Engineer: The target is a DUF306 domain-containing protein from Luteitalea sp., possibly just one domain of it.

Target sequence: MRSATGTMISIAGGLALAGALAASCGNAPTIPQGRPEPVEPGLWGGQQARLTVTANGGTVEYDCGHGGIDQPIATDADGRFVATGWHVQEQGGAVREGAADQKLAARYVGRVRNDDMTLSVELTESGTKLGTFSLEHGKPVRLVKCR

Starting binder: SIDGYSPDESAIIDRIWRDGFAEFLRRQGIPYDPADPGAKSAERESYNFFADPDYERFLREKFEELDRAVAAYRAARQ

Backbone model:
């Protein structure tokens, strides 16, 4: 499903007039070892975090914060993914000017195995680890919002 | 398998992924604001990254680059 809304113009690539078609007919593309795979879209829920994966990245909700992932999320052959984005620390109760609403640069590192994911989140400027979260695809999540 | 990364390793990884993704967007002609990488555009939201063989190649290259850079950094510290 390549967005070939434009025309497959190069079909006239008259290289093989005939004969070689037998090889291409039965020859499915071999997936190279280590081919990246997209993380399954949708909700990934855990005790203290909810990740929503989309085709272009994701969003993360926590009890007292939220973040964004600025790149499509894909795994290597070992199920590892790396992505960058941002994080906002939310304050309970009143909103504090400046500090509470700042987007901080964040790095998202994780590993997917079947329907399970670990997601580690770090603030890149301070080196602060926000946490490591265990998430499950399709699992409803209960977040305890900051009061 | 790779577990955690030290702060220095995290900085290396962050540069590789941020710079690499920005370069991919530039090469593909997808609008990208270097001053606000989290900003989305209609063109970026509509782009089908996983249908693009160039994006698959980009990801393979970035994972390999990341592994080489972290391994080299760790070896230099031994």
């Amino acid at each position: 499903m390549r967005s070939a809304t434009g025309t497959m113009i190069s079909i006239a690539g008259g290289l093989a007039l005939a004969g070689a078609l037998a090889a291409s007919c039965g020859n499915a593309p071999t997936i190279p070892q280590g081919r990246p795979e997209p993380v399954e879209p949708g909700l990934w829920g855990g005790q203290q975090a909810r990740l929503t994966v989309t085709a272009n990245g994701g969003t993360v909700e926590y009890d007292c914060g939220h973040g964004g992932i600025d790149q499509p999320i894909a795994t290597d052959a070992d199920g590892r993914f790396v992505a960058t984005g941002w994080h906002v620390q939310e304050q309970g109760g009143a909103v504090r000017e400046g500090a509470a609403d700042q987007k901080l640069a964040a790095r998202y590192v994780g590993r997917v195995r079947n329907d399970d994911m670990t997601l580690s989140v770090e603030l890149t400027e301070s080196g602060t680890k926000l946490g490591t979260f265990s998430l499950e695809h399709g699992k409803p999540v209960r977040l305890v919002k900051c009061r | 398998s790779i577990d955690g990364y030290s702060p220095d390793e995290s900085a290396i990884i962050d540069r590789i992924w941020r710079d690499g993704f920005a370069e991919f967007l530039r090469r593909q002609g997808i609008p990208y604001d270097p001053a606000d990488p989290g900003a989305k555009s209609a063109e970026r939201e509509s782009y089908n990254f996983f249908a693009d063989p160039d994006y698959e190649r980009f990801l393979r290259e970035k994972f390999e680059e990341l592994d080489r850079a972290v391994a080299a950094y760790r070896a230099a510290r031994q």

Analyst: All structures and binding effects here are computed rather than measured, so they may be mistaken.

Engineer: Does mutating the binder's serine 10 to tryptophan and tyrosine 55 to arginine weaken the interaction?

Analyst: Yes, predicted binding weakens sharply, leaving no reliable pose. In the starting design, Ser10 on helix 1 rests against target Arg107 and hydrogen-bonds to target Glu122, while Tyr55 on helix 3 lies against target Pro72. Tryptophan may be too bulky, and arginine gives up a ring suited to proline; either could be responsible.

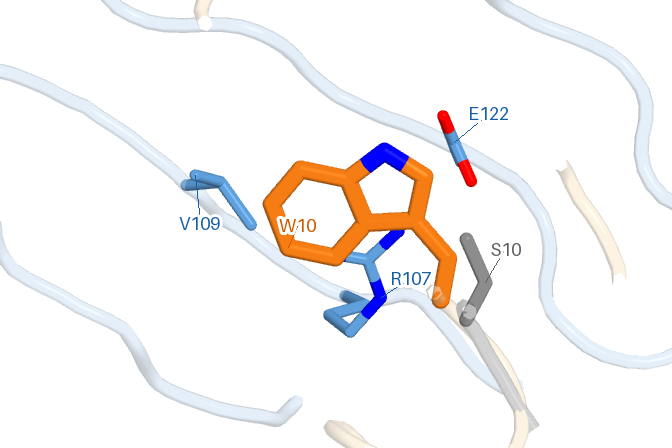
Serine 10 to tryptophan near target Arg107, Val109 and Glu122, with the old side chain gray, the new one orange and target residues blue. Only one of the repeated predictions is pictured each time, with dashes for its possible hydrogen bonds; the description keeps to bonds found in a majority of the models.

Engineer: I'm tempted to drop the variant with arginine 44 to methionine, arginine 60 to methionine and phenylalanine 63 to methionine. Would I miss a better binder?

Analyst: No, drop it; predicted binding falls steeply, with no dependable placement. The binder's Arg44 only grazes the target, but its Arg60 leans on target Pro36 and its Phe63 covers target Thr75, Asp76, Arg80 and Phe81. Losing that broad ring is a plausible cause, though it isn't isolated.

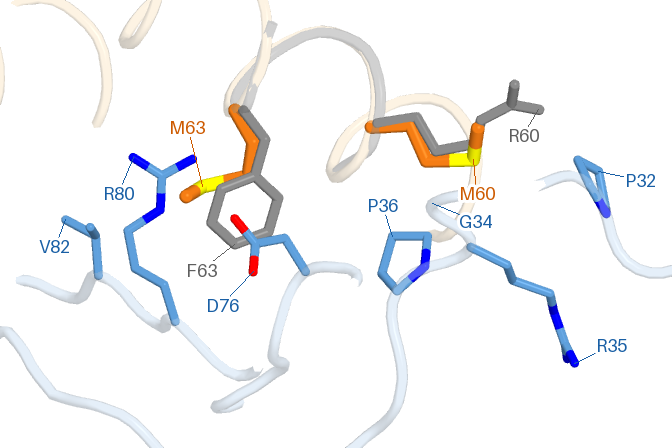
Phenylalanine 63 to methionine and arginine 60 to methionine, near target Pro36, Asp76 and Arg80.

Engineer: Suppose I introduce aspartate 14 to serine, glycine 38 to leucine and glutamate 56 to arginine. What happens to binding?

Analyst: It is predicted to decrease greatly, and no convincing complex forms. In the baseline, Asp14 meets target Arg107 and Thr124, Gly38 skims target Asp70, and Glu56 lies against target Arg35 and Pro36. Placing an arginine beside Arg35 could cause repulsion, but the other mutations may contribute.

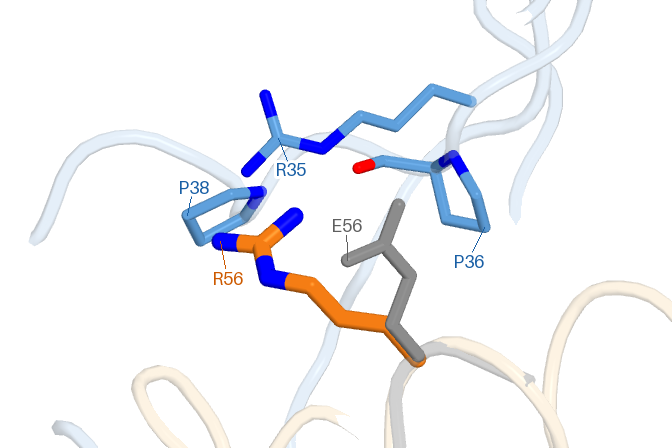
Glutamate 56 to arginine beside target Arg35, Pro36 and Pro38.

Engineer: If the binder carried leucine 59 to glutamine, would binding get stronger?

Analyst: No, it is expected to get much weaker, with the pose becoming uncertain. Leu59, on the binder's helix 3, sits against target Pro36. This single mutation suggests that the proline needs a hydrophobic partner, since a polar amide is costly to bury without hydrogen bonds.

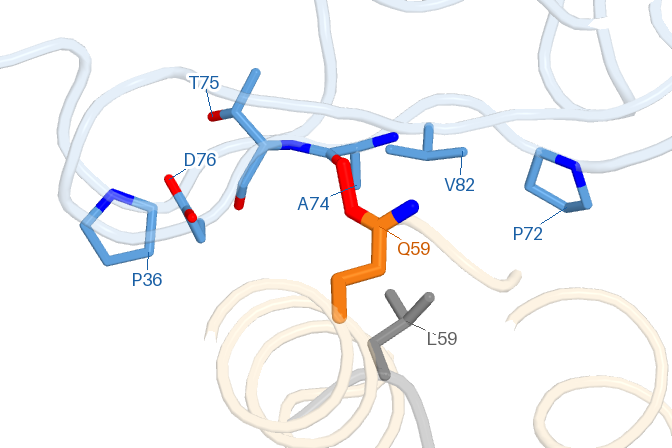
Leucine 59 to glutamine near target Pro36, Pro72 and Ala74.

Engineer: Do isoleucine 2 to leucine and tyrosine 55 to asparagine undermine what the baseline does well?

Analyst: Yes, severely in the prediction, which settles on no clear pose. The binder's Ile2 hardly reaches target Arg111, whereas its Tyr55 covers target Pro72. Both variants lacking that tyrosine fare badly, pointing toward the ring, although each includes another mutation.

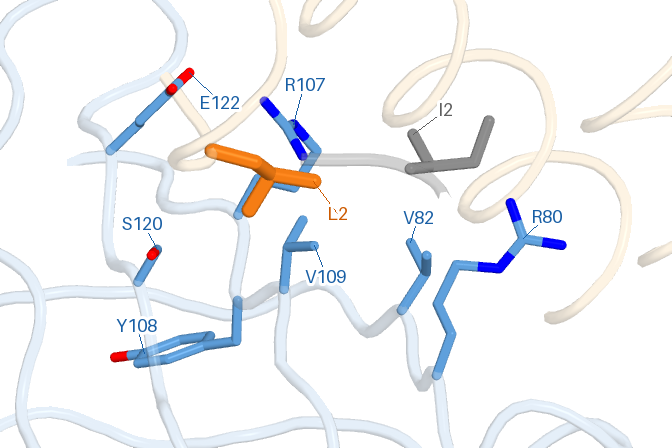
Isoleucine 2 to leucine near target Arg107, Val109 and Ser120.

Engineer: Does serine 1 to aspartate weaken the interaction?

Analyst: No, the modelled interaction tightens, and this becomes the baseline. Neither residue at the binder's tip holds a lasting target contact, and binder Trp17 loses its backbone hydrogen bond to target Gln71. The contacts don't explain the gain.

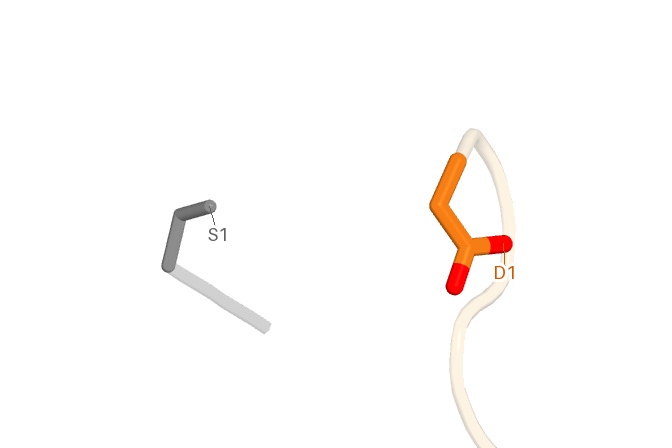
Serine 1 to aspartate, with no target residue close enough to draw.

Engineer: Would dropping leucine 66 to phenylalanine from the panel mean missing a better binder?

Analyst: No, predicted binding declines heavily, and no trustworthy pose remains. The binder's Leu66, on helix 3, touches target Val82. Phenylalanine is also hydrophobic, so the likely trouble is a larger, rigid ring in limited space.

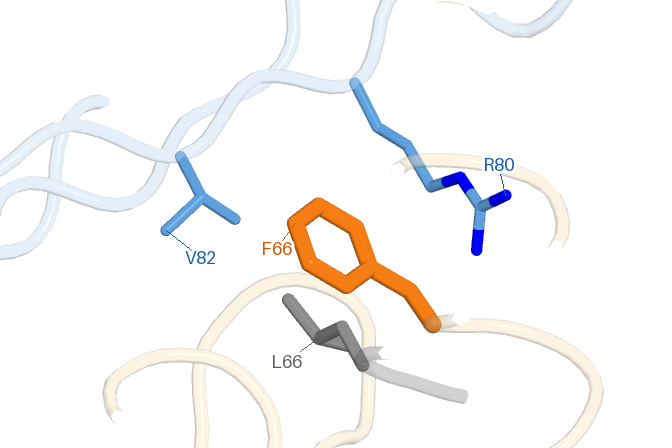
Leucine 66 to phenylalanine beside target Arg80 and Val82.

Engineer: What happens to binding with alanine 11 to arginine and glutamate 45 to aspartate?

Analyst: Predicted binding increases, so both join the baseline. Binder Arg11 brushes target Arg107, where alanine made no stable contact, and Asp45 keeps glutamate's backbone hydrogen bond to target Asn56. Elsewhere, binder Asp14 gains a salt bridge to Arg107 and binder Tyr47 a backbone bond to Asn56, while binder Ser10 loses its hydrogen bonds. The benefit may be indirect, and neither mutation can take sole credit.

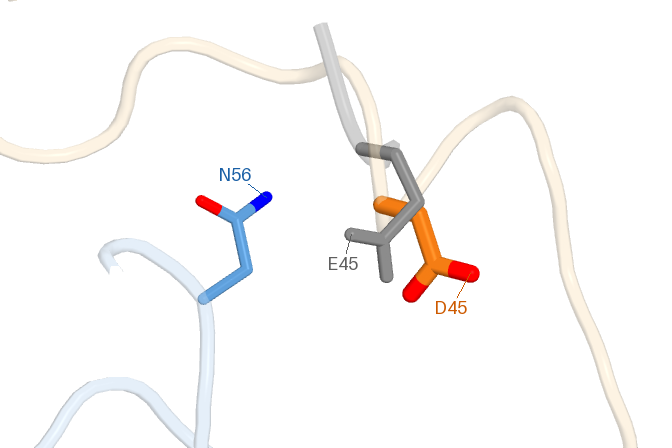
Glutamate 45 to aspartate beside target Asn56.

Engineer: Would aspartate 45 to leucine make binding stronger?

Analyst: No, it is predicted to weaken instead. This helix 2 position keeps its backbone bond to target Asn56, but the salt bridge from binder Asp14 to target Arg107 disappears, and binder Ser10 bonds to that arginine again. Perhaps the site prefers an acidic side chain, though the local contact doesn't show why.

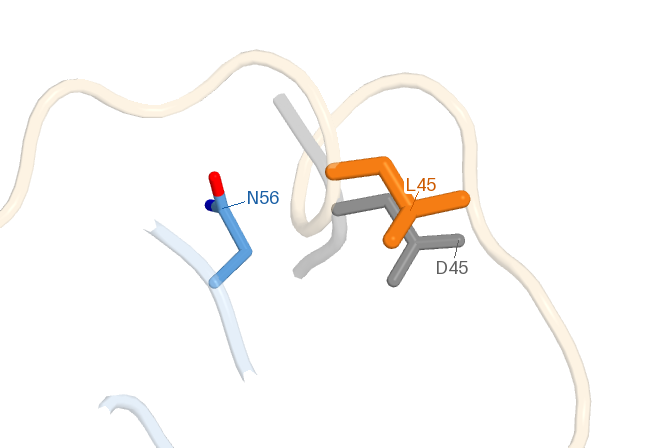
Aspartate 45 to leucine beside target Asn56.

Engineer: Does proline 37 to lysine undermine the baseline?

Analyst: No, it keeps pace in the prediction, so proline stays. In this binder loop, proline rests on target Trp86. Lysine keeps that contact, reaches target Lys103, Leu104 and Ala105, and forms a backbone hydrogen bond with Lys103. The added contact may be offset by losing proline's rigidity.

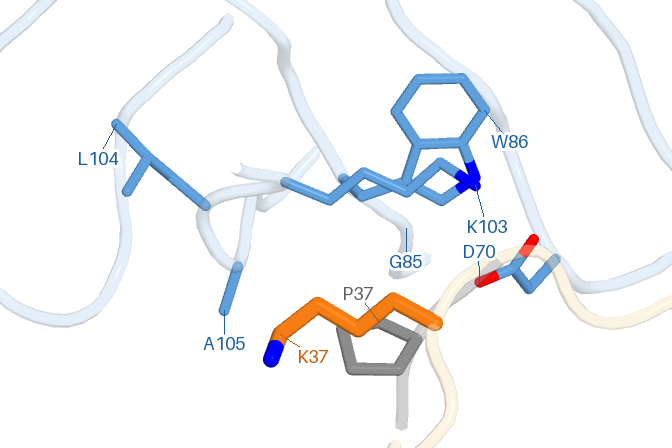
Proline 37 to lysine near target Trp86, Lys103, Leu104 and Ala105.

Engineer: Does arginine 44 to tyrosine weaken the interaction?

Analyst: No, predicted binding tightens, and the tyrosine is carried forward. Arginine holds target Asn56 through the binder's backbone. Tyrosine retains that bond, lies against Asn56 and also hydrogen-bonds to its backbone, while binder Pro37 gains a backbone bond to target Lys103. A closer fit to these target loops may account for the gain.

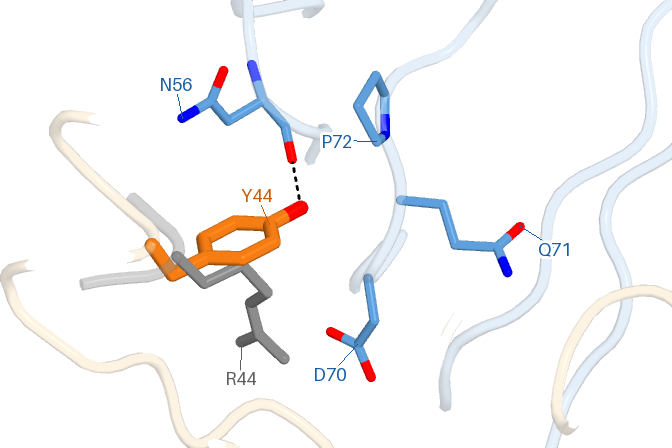
Arginine 44 to tyrosine near target Asn56, Asp70 and Gln71.

Engineer: I'm tempted to skip isoleucine 13 to valine, aspartate 14 to glycine and leucine 66 to serine, taken together. Would I miss a better binder?

Analyst: Yes, keep it; it is predicted to bind better and becomes the baseline. Binder Val13 still touches target Val82 but leaves target Arg107. Gly14 gives up aspartate's packing on Arg107 and hydrogen bond to target Thr124, and Ser66 loses leucine's marginal contacts.

Some contacts fade elsewhere, but the binder's opening loop engages the target: Asp3 meets target Gly110 and bonds to the backbone of target Arg111, while Tyr5 rests on target Val109. Smaller side chains may let the binder settle differently, though their individual shares are unknown.

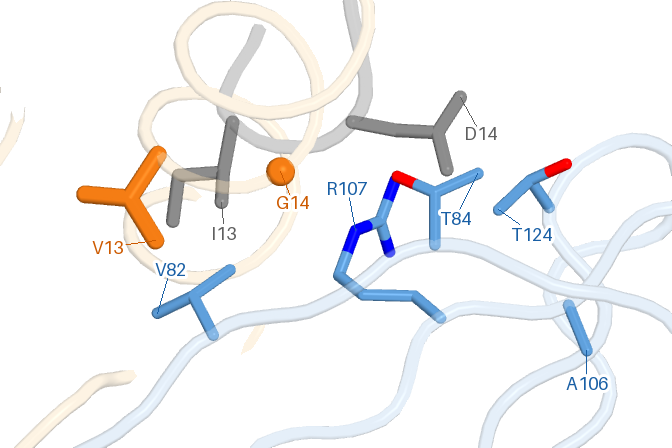
Aspartate 14 to glycine and isoleucine 13 to valine, near target Val82, Arg107 and Thr124.

Engineer: If I introduce phenylalanine 21 to tyrosine, what happens?

Analyst: Modelled binding decreases. Phe21, on the binder's helix 1, covers target Gln71 and Pro72. Tyrosine keeps Gln71 and bonds to the backbone of target Asp70, but loses Pro72. Binder Tyr55 gains a bond to Pro72's backbone, while binder Phe49 leaves target Asn56. The new hydrogen bonds apparently don't repay the lost packing.

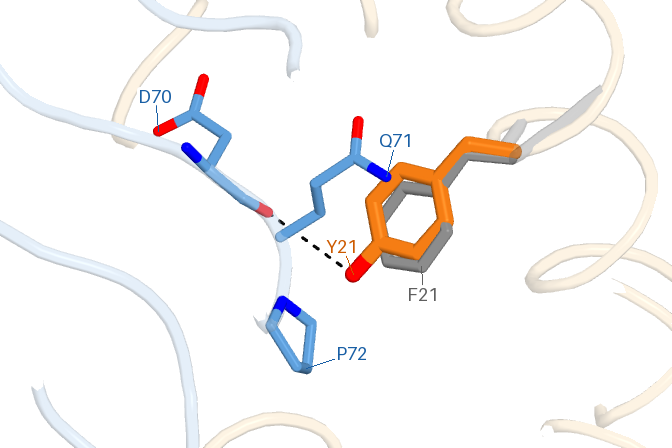
Phenylalanine 21 to tyrosine beside target Asp70, Gln71 and Pro72.

Engineer: If the binder carried isoleucine 2 to valine, would it bind more strongly?

Analyst: No, predicted binding stays about the same, and isoleucine remains. The shorter valine only just reaches target Ser120, which isoleucine rests against. Binder Asp3 loses its bond to target Arg111, while binder Ser10 gains packing on target Arg107. This edge seems to tolerate small rearrangements.

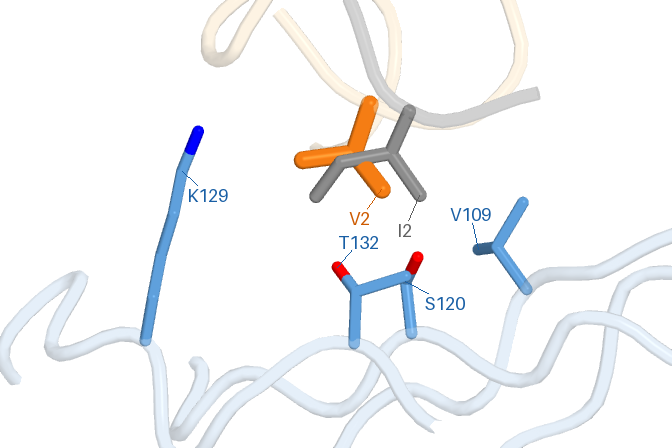
Isoleucine 2 to valine near target Val109, Ser120 and Thr132.

Engineer: Does tyrosine 44 to lysine undermine the baseline's strengths?

Analyst: No, computed binding holds roughly level, and the baseline keeps tyrosine. Lysine preserves the backbone bond to target Asn56, trading the ring's contacts for a hydrogen bond to the backbone of target Asp70. Binder Tyr47 regains its bond to Asn56, while binder Asp3 and Pro37 lose theirs. So the ring looks optional, perhaps because either side chain can reach target backbone.

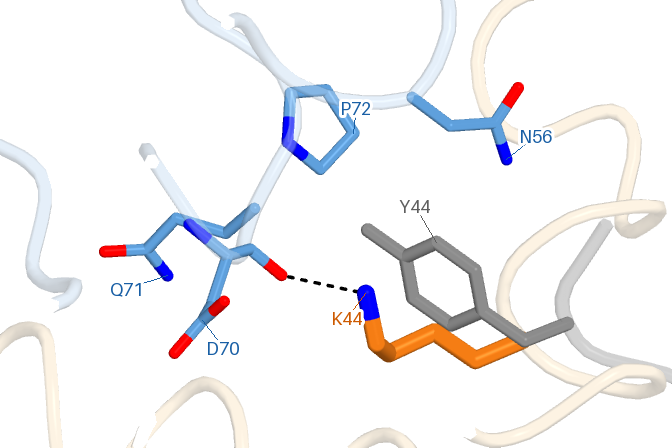
Tyrosine 44 to lysine near target Asn56, Asp70 and Gln71.

Engineer: Do phenylalanine 50 to tryptophan, glutamate 56 to arginine and phenylalanine 63 to tyrosine weaken the interaction?

Analyst: Yes, greatly, according to the prediction. Binder Trp50 keeps phenylalanine's contacts with target Pro38, Pro72 and Ala74 and spreads further. Binder Tyr63 bonds to the backbone of target Ala74 and Arg80 but leaves target Pro36 and Thr75. Binder Arg56 replaces a salt bridge to target Arg35 with neighboring positive charges, and the opening loop loses contacts through Asp3 and Tyr5. Repulsion would fit both Arg56 variants, but neither isolates it.

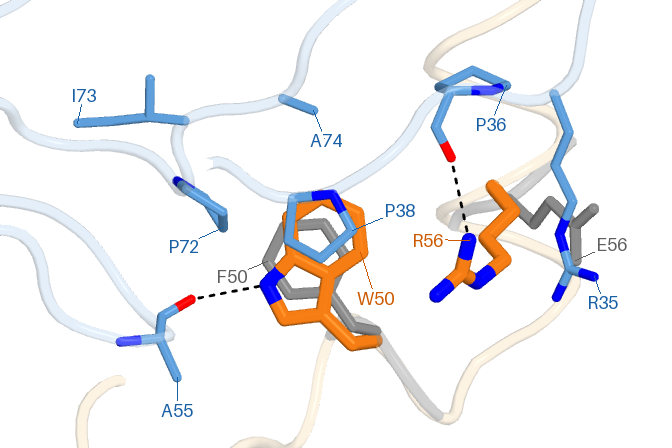
Phenylalanine 50 to tryptophan and glutamate 56 to arginine, near target Arg35, Pro38, Pro72 and Ala74.

Engineer: Would leaving out phenylalanine 63 to lysine cost me a better binder?

Analyst: No, leave it out; predicted binding plunges, with no credible pose. The baseline's Phe63 spans target Pro36, Thr75 and Asp76. A flexible, charged chain probably can't replace that flat hydrophobic surface, even with an aspartate nearby. The methionine and tyrosine variants agree, but here the mutation acts alone.

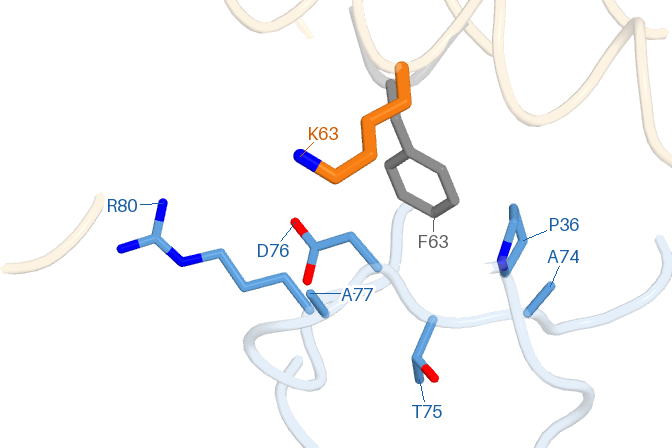
Phenylalanine 63 to lysine near target Pro36, Thr75 and Asp76.

Engineer: What happens with aspartate 3 to asparagine, valine 13 to aspartate and arginine 60 to histidine?

Analyst: Predicted binding decreases drastically. Binder Asn3 still bonds to target Arg111 but shifts from target Gly110 and Thr118 to target Arg80. Binder Asp13 gains a salt bridge to target Arg107, yet puts a charge against hydrophobic target Val82. Binder His60 keeps target Pro36 and adds target Gln33, while binder Tyr5, Leu59 and Phe63 lose some packing. Burying the aspartate may be costly, though all three mutations remain suspects.

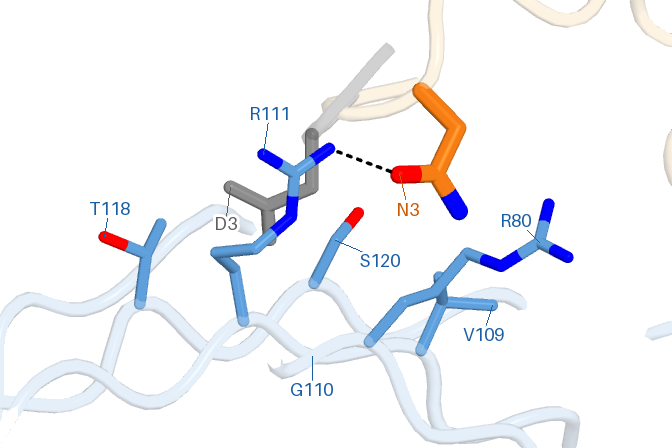
Aspartate 3 to asparagine near target Arg80, Gly110, Arg111 and Thr118.

Engineer: Which design comes out best?

Analyst: The one combining serine 1 to aspartate, alanine 11 to arginine, isoleucine 13 to valine, aspartate 14 to glycine, arginine 44 to tyrosine, glutamate 45 to aspartate and leucine 66 to serine. It is predicted to bind far better than the start, with a confidently modelled interface.

Final binder: DIDGYSPDESRIVGRIWRDGFAEFLRRQGIPYDPADPGAKSAEYDSYNFFADPDYERFLREKFEESDRAVAAYRAARQ

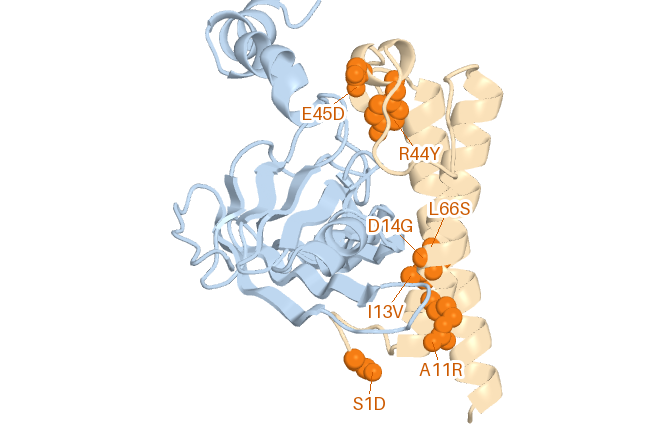
The final complex, with the target pale blue, the binder pale orange and side chains that differ from the start as orange spheres.

Engineer: What does this target want from a binder?

Analyst: The predictions favor hydrophobic cover for its prolines. Single mutations support binder Leu59 and Phe63 at target Pro36, and binder Phe21 at target Pro72. The binder's Phe50 and Tyr55 also cover Pro72, though the evidence for them comes from combined mutations.

Around that core, they favor binder Glu56 facing target Arg35, tyrosine or lysine at binder position 44, and aspartate at 45 beside target Asn56. Near target Val82, binder Val13, Gly14 and Ser66 do well as a compact set, with binder Asp3 and Tyr5 reaching the target's Val109 to Arg111 stretch. Binder Asp1 helps for unexplained reasons.

They disfavor glutamine at binder position 59, lysine at 63, tyrosine at 21, leucine at 45 and a bulky ring at 66, and less certainly arginine at 56 or aspartate at 13. On this surface, an added hydrogen bond or salt bridge seems a poor trade for well-fitted hydrophobic packing.